Designing a minibinder against an unannotated bacterial protein

The target is an unannotated bacterial protein, or possibly one domain of it: MSSDYNIIKLHEGKVVDDEAISLMQLSRICHLPPAFVVELVDEGILEPDGESASNWRFSFSVVERVKTVARFQHDLDVNLAGAALALELLDRIETLRAQLKQQ

The starting binder: NEEEEDEEEEEEIEELFEYAEDYAEERIEEIQELIEDEDSEESEEEIEEYLDNLEKFIYKFLIFLSRLVKNYKKRKKKRKKKKKKKKN

A model of the two together, with the target as the first chain:
Amino acid sequence: MSSDYNIIKLHEGKVVDDEAISLMQLSRICHLPPAFVVELVDEGILEPDGESASNWRFSFSVVERVKTVARFQHDLDVNLAGAALALELLDRIETLRAQLKQQ
Amino acid sequence: NEEEEDEEEEEEIEELFEYAEDYAEERIEEIQELIEDEDSEESEEEIEEYLDNLEKFIYKFLIFLSRLVKNYKKRKKKRKKKKKKKKN
Repeated sequence: MSSDYNIIKLHEGKVVDDEAISLMQLSRICHLPPAFVVELVDEGILEPDGESASNWRFSFSVVERVKTVARFQHDLDVNLAGAALALELLDRIETLRAQLKQQ
Repeated sequence: NEEEEDEEEEEEIEELFEYAEDYAEERIEEIQELIEDEDSEESEEEIEEYLDNLEKFIYKFLIFLSRLVKNYKKRKKKRKKKKKKKKN
């Protein structure tokens, strides 16, 4: 049973998580300034691989996270600290939802 | 003075963050215990409702915070306006 589910999830995840993307690619995909992405890393909302902005590698999966933060800040006028808190709590809720469904 | 009022407003916002974080963390721990408790009488649907309610709290808190920040910005503009009139 788990192997069939893994094959299905891998196929869908493969479309989303094919390869790492750069700061400039993430900026273009999200239609947001690179400086905004840098702020997200500084705030700890994003944790890319790499030692400096020119070498950062982001998972493609972070695109939705960036868009969510931008909506929080743009639509609700919440500072990045508030957005970071909300995202952390929402992540923990989703983890609990996944745990609940595994029962 | 103006610096003291700004510091008080920032402290109020920080206290609200701490309250919301503490409240949410306490609810998350309670829900996690329910999920892990083999003897729990709570159903999957009831626990899902608790998670939905907590998610709604987070969004309501963000909306409330947004309105509070906007109100503080409005008060700050009003204080600057009064200061200008006094000097004129």

All structures and outcomes here are computed predictions of how each variant meets the target, not measurements.

Problem: What happens when the binder takes the changes Y59→I and L65→F?

Solution: The pair is predicted to be tolerated, but only improvements are carried forward, so the start remains the best design so far. I59 gives up the tyrosine's contacts with target F72 and L90, while F65, like the leucine, only grazes the target. The ring at 59 therefore seems dispensable here.

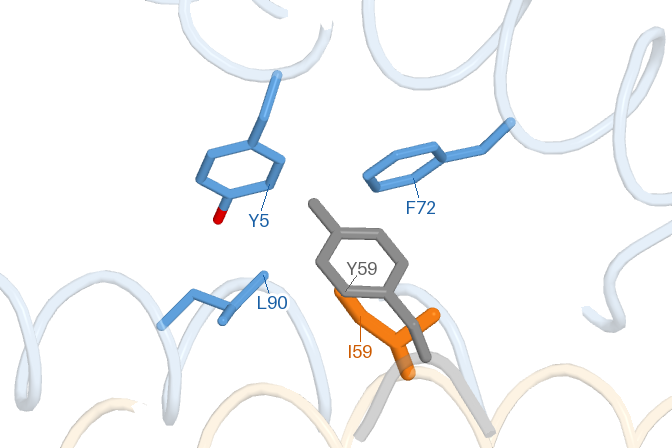
Binder Y59→I beside target Y5, F72 and L90, with the old side chain gray, the new one orange and target residues blue. Dashes in these pictures mark polar contacts in a single prediction; the text counts only contacts that most of the models share.

Problem: How does the binder fare with E21→Y and Y59→V?

Solution: It ranks lower. Y21 reaches target L89 as well as L85, but binder A24 loses L89, and V59 leaves target F72 and L90. Since isoleucine lost the same contacts in a tolerated variant, crowding by Y21 is a plausible cause, though valine's smaller size may also count.

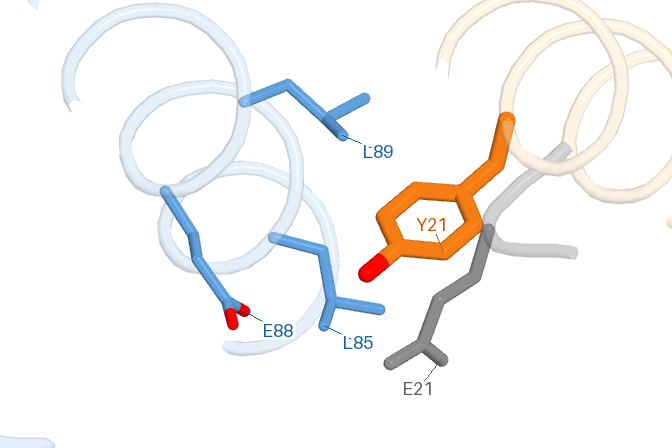
Binder E21→Y with target L85, E88 and L89.

Problem: What do E44→K and L65→Y do in the binder's second helix?

Solution: They are predicted to be advantageous, and both are kept. K44 still lies against target L100 and now also meets Q103, hydrogen bonding to its backbone. Y65 brushes target N79 instead of V78. Lysine can donate a hydrogen bond where glutamate cannot, which may help, but either change could be responsible.

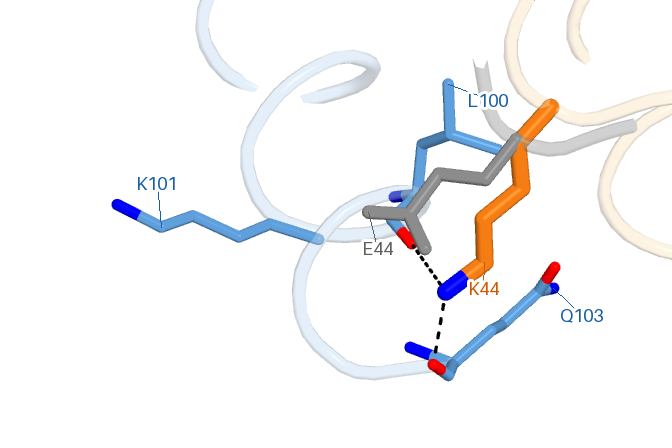
Binder E44→K with target L100, K101 and Q103.

Problem: How do E21→A and S66→E compare with the best design so far?

Solution: The calculation strongly disfavors them. A21 still touches target L85, while binder position 66 shifts from target V78 to L76. That puts a carboxylate near the target's acidic D75 and D77, so repulsion may contribute.

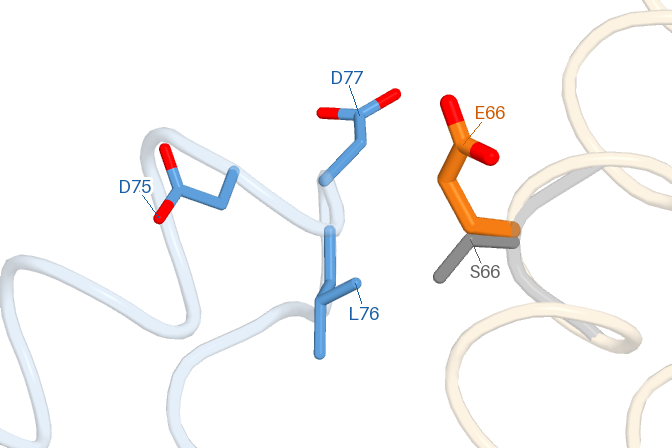
Binder S66→E with target D75, L76 and D77, the old binder overlaid on the new pose.

Problem: What follows from I58→V and K70→R?

Solution: This variant ranks higher and becomes the best design so far. V58 keeps the contacts with target A86, L89 and L90 despite being smaller. R70 forms a salt bridge with target D77, which the lysine hardly reached. Binder Q32 also gains a hydrogen bond to target Q99, and binder F61 and Y65 settle against target L85 and G82. Better charge pairing and a closer fit may both be at work.

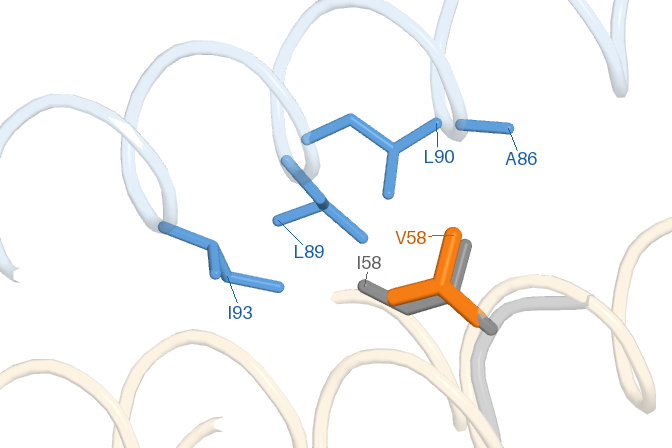
Binder I58→V with target A86, L89, L90 and I93.

Problem: What if two binder side chains shrink, with E25→D and L54→A?

Solution: The ranking holds about level, and neither is kept. D25 preserves the salt bridge to target R92 and no longer sits close to the like-charged E88. A54 still touches target I93. Both positions appear able to do their jobs with less reach.

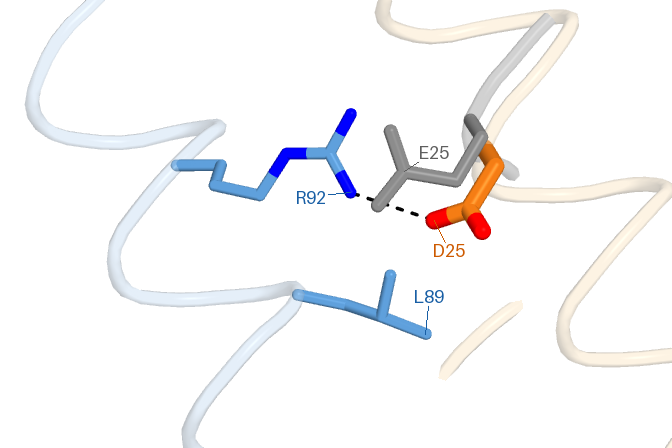
Binder E25→D with target L89 and R92.

Problem: What is the effect of I31→Y together with V58→I?

Solution: The pair is predicted to be damaging. Y31 makes only glancing contact with target L96, where isoleucine sat snugly. The restored I58 meets target A86 and L89 but misses L90, and binder F61 and Y65 lose contacts. The extra bulk may keep the helices from seating closely.

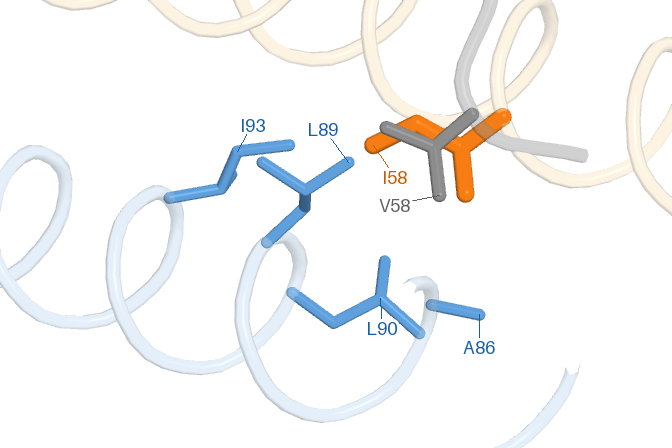
Binder V58→I with target A86, L89, L90 and I93.

Problem: Where does a variant with L54→P and F61→T rank?

Solution: Far lower, with no reliable placement on the target. Binder L54 had rested on target I93, and binder F61 on target L85. Alanine was tolerated at 54, so a likely cause is proline, which lacks the backbone hydrogen that a helix needs. The part played by T61 is unresolved.

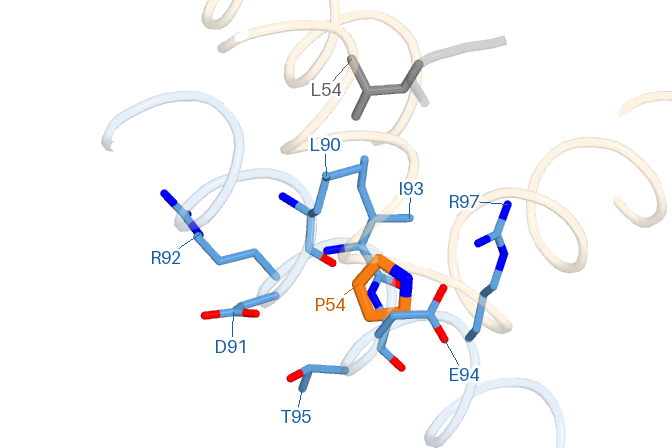
Binder L54→P, overlaid on the earlier pose, with target residues including L90, I93 and R97.

Problem: How does the calculation treat D52→R and Y59→F?

Solution: As roughly neutral, so the design stays as it is. F59 keeps the contacts with target F72 and L90, suggesting that the hydroxyl adds little. R52 loses the aspartate's salt bridge to target R97, perhaps affordably because binder E55 also pairs with that arginine.

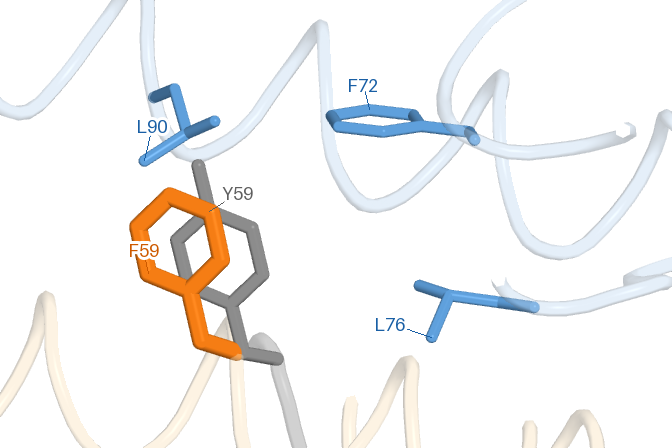
Binder Y59→F with target F72, L76 and L90.

Problem: What comes of E55→K with L62→P?

Solution: They are predicted to be severely damaging, and no dependable complex emerges. Binder E55 had paired with target R97, while binder L62 nestled among target F72, V78, G82 and A86. Lysine would face a like charge, and proline would strain the helix and remove hydrophobic bulk. Either might be enough.

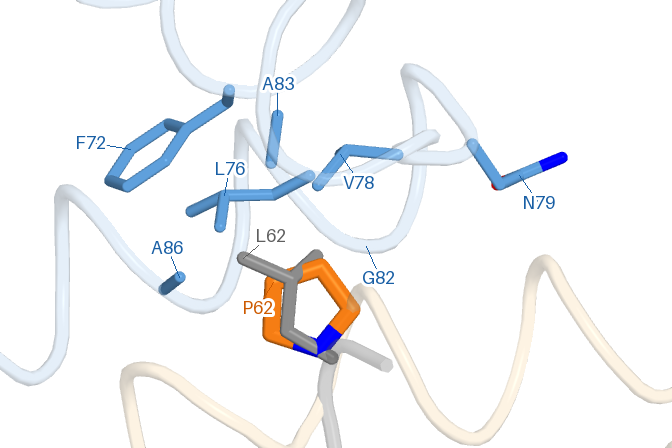
Binder L62→P with target residues including F72, V78, G82 and A86.

Problem: What about the polar changes Y59→K and L62→N?

Solution: The variant ranks much lower. K59 keeps target L90 but loses F72, and N62 retains only target A86 from the leucine's partners. This largely nonpolar patch probably offers polar groups little in return for the water they shed. Since position 59 has lost target F72 before without evident cost, N62 is the stronger suspect.

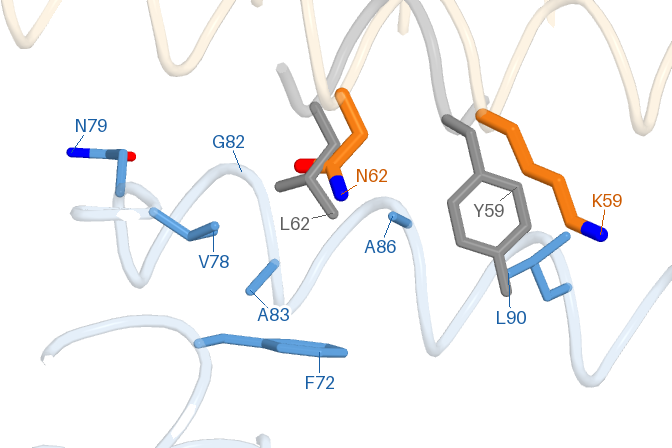
Binder L62→N and Y59→K with target residues including F72, V78, A86 and L90.

Problem: How do E21→D and I31→K fare in the binder's first helix?

Solution: They are disfavored by the calculation. The shorter D21 only skims target L85, and K31 scarcely reaches target L96, where both original side chains made firm contact. Poorer coverage of these leucines is a reasonable explanation.

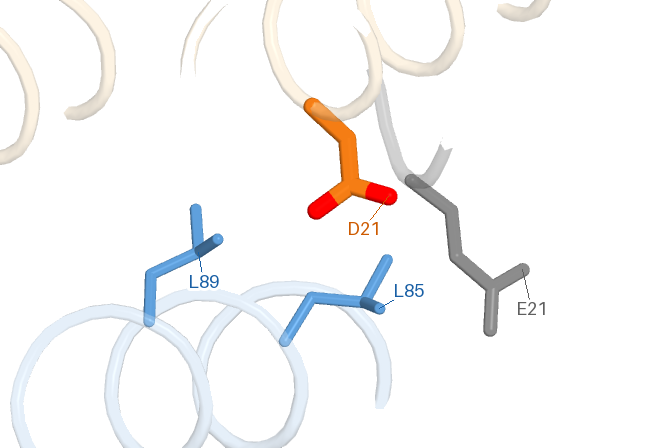
Binder E21→D with target L85 and L89.

Problem: What results from A24→L and E55→A?

Solution: The pair ranks lower. L24 touches target L89 as alanine did. A55 meets target I93 but gives up L90 and the salt bridge to R97, and binder E25 loses its bridge to target R92. These losses may outweigh any relief from removing a negative charge near target E94.

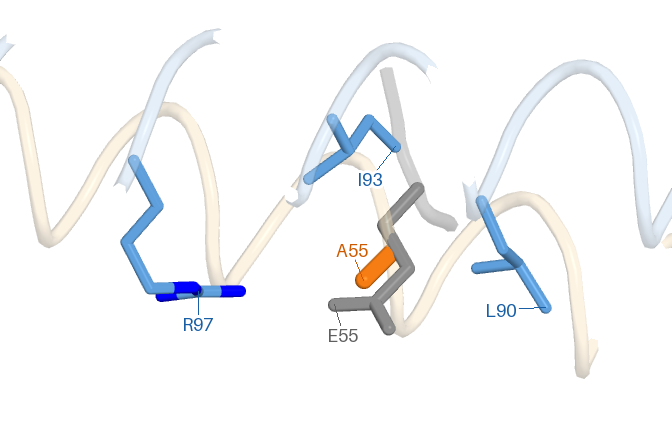
Binder E55→A with target L90, I93 and R97.

Problem: What if the binder gains two rings, through I35→H and E55→Y?

Solution: The variant is heavily disfavored, and its position on the target becomes uncertain. Binder I35 had covered target L96 and L100, and tyrosine cannot replace the glutamate's charge opposite target R97. Both losses may matter, but there are no trustworthy new contacts to show how.

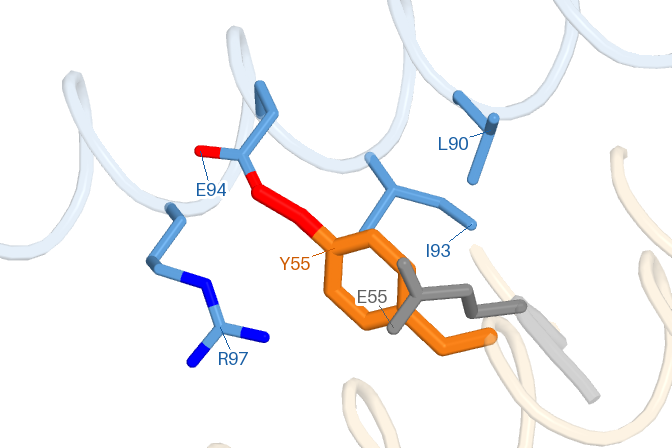
Binder E55→Y with target L90, I93, E94 and R97.

Problem: How does the binder respond to I35→K and L54→V?

Solution: The predicted damage is large. K35 still lies along target L96 and L100 and adds Q99, but its backbone hydrogen bond to target Q103 disappears. V54 keeps target I93, while binder Q32, Y59 and F61 lose contacts. A charge beside leucines could be costly, as could valine's weak preference for helices.

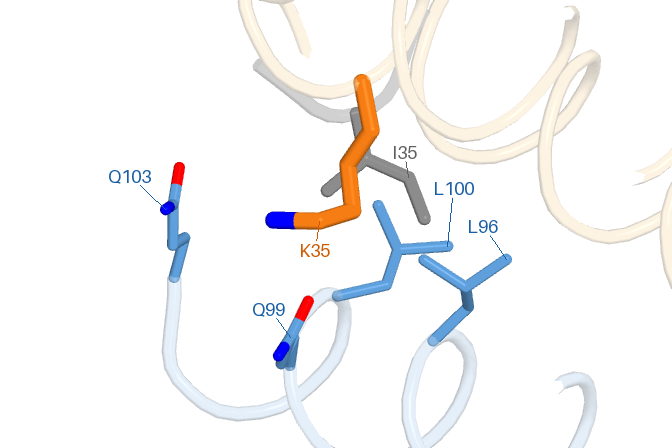
Binder I35→K with target L96, Q99, L100 and Q103.

Problem: What do F17→V and L51→Y bring?

Solution: A far lower rank, and no convincing arrangement of the two proteins. Binder F17 had covered target A81 and L85, and binder L51 fitted among target I93, L96 and R97. Valine may be too small for the first site, or tyrosine too large for the second.

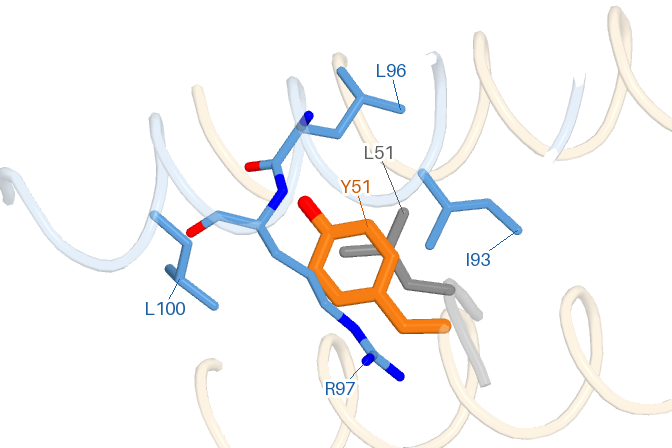
Binder L51→Y with target I93, L96, R97 and L100.

Problem: What happens with K60→Q and F61→I?

Solution: The calculation favors them, and both are carried forward. Position 60 has no lasting target contact before or after, and I61 gives up the ring's contact with target L85. Binder Y65 moves from target G82 to D77 and V78, while binder F17 picks up target G82. The effect may be indirect, as the changed residues' own contacts do not explain it.

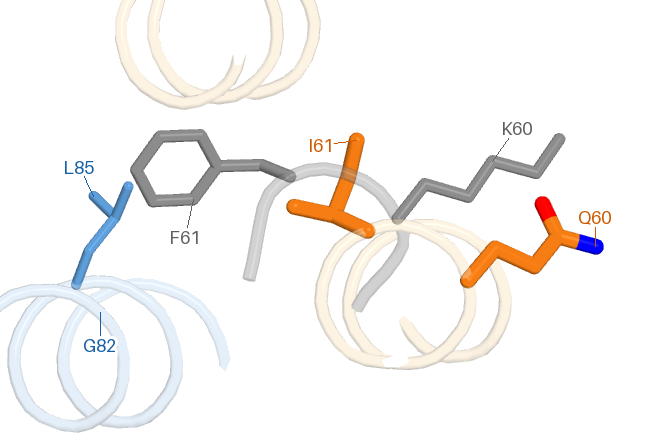
Binder F61→I and K60→Q with target G82 and L85.

Problem: How do I28→L and K74→R affect the design?

Solution: They are predicted to be tolerated, without a gain, and are left behind. L28 stays against target R92 and trades L96 for I93, apparently an even exchange of nonpolar contacts. Neither side chain at binder position 74 engages the target consistently.

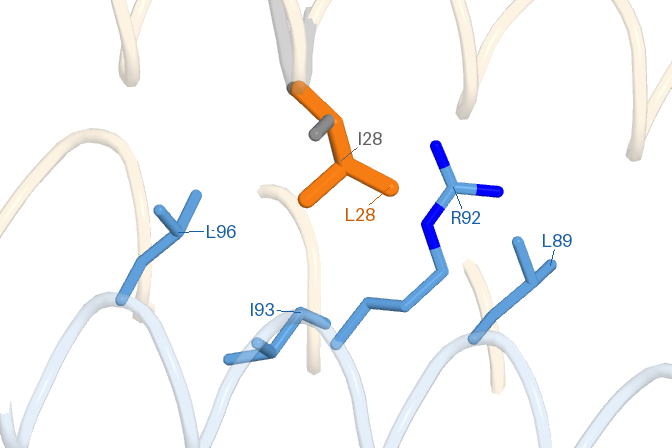
Binder I28→L with target L89, R92, I93 and L96.

Problem: Where do S43→T and K73→M leave the binder?

Solution: Far below the best design so far. Position 43, in the binder's loop, holds no stable target contact with either residue. The uncharged M73 loses the salt bridge to target D77, and binder Y65 slips off that aspartate too. The lost bridge is the likelier cause, although an effect on the loop cannot be excluded.

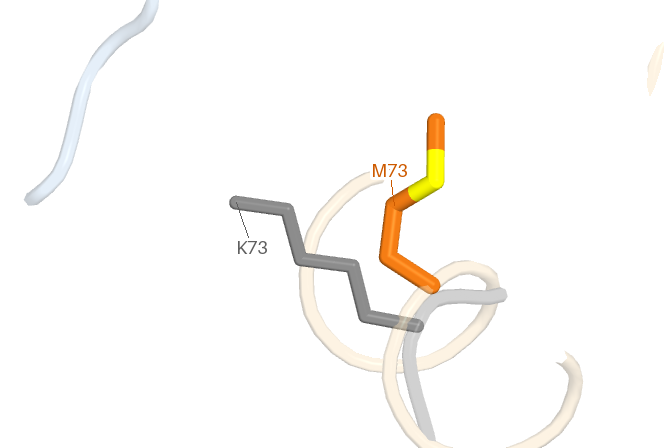
Binder K73→M, with the old binder overlaid on the new pose.

The best design overall ranks far above the start and carries E44→K, I58→V, K60→Q, F61→I, L65→Y and K70→R: NEEEEDEEEEEEIEELFEYAEDYAEERIEEIQELIEDEDSEESKEEIEEYLDNLEKFVYQILIFYSRLVRNYKKRKKKRKKKKKKKKN

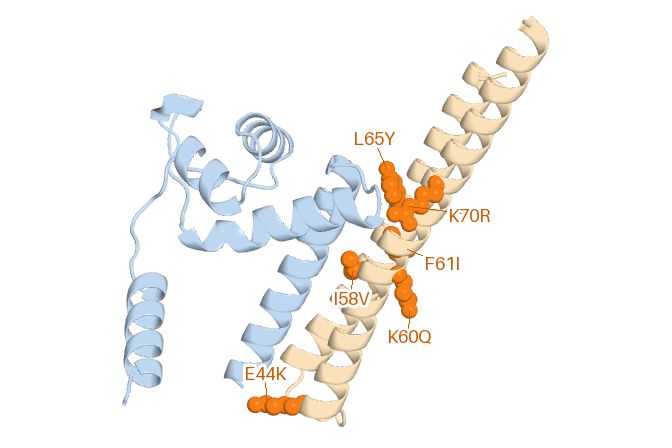
The final complex, with the target pale blue, the binder pale orange and side chains that differ from the start as orange spheres.

The predictions favor a binder whose two helices cover the target's hydrophobic stripe from L85 to L100 and the patch around F72 and V78. Binder F17, I31, I35, L51, V58 and L62 carry much of this coverage, with an aromatic ring at 17 and aliphatic side chains at the rest. Binder positions 28, 54 and 59 allow some nonpolar alternatives.

Around that core, the predictions favor basic binder residues R70 and K73 facing target D77, and acidic ones at 25 and 55 facing target R92 and R97. Binder K44, Y65 and S66 add hydrogen bonds to target Q103, N79 and L76, respectively. Because changes came in pairs, each single preference is an inference. With that caution, the predictions argue against proline in the binder's second helix, polar or bulky replacements at 31, 35, 51 and 62, an acid at 66, and giving up binder E21, E55 or K73.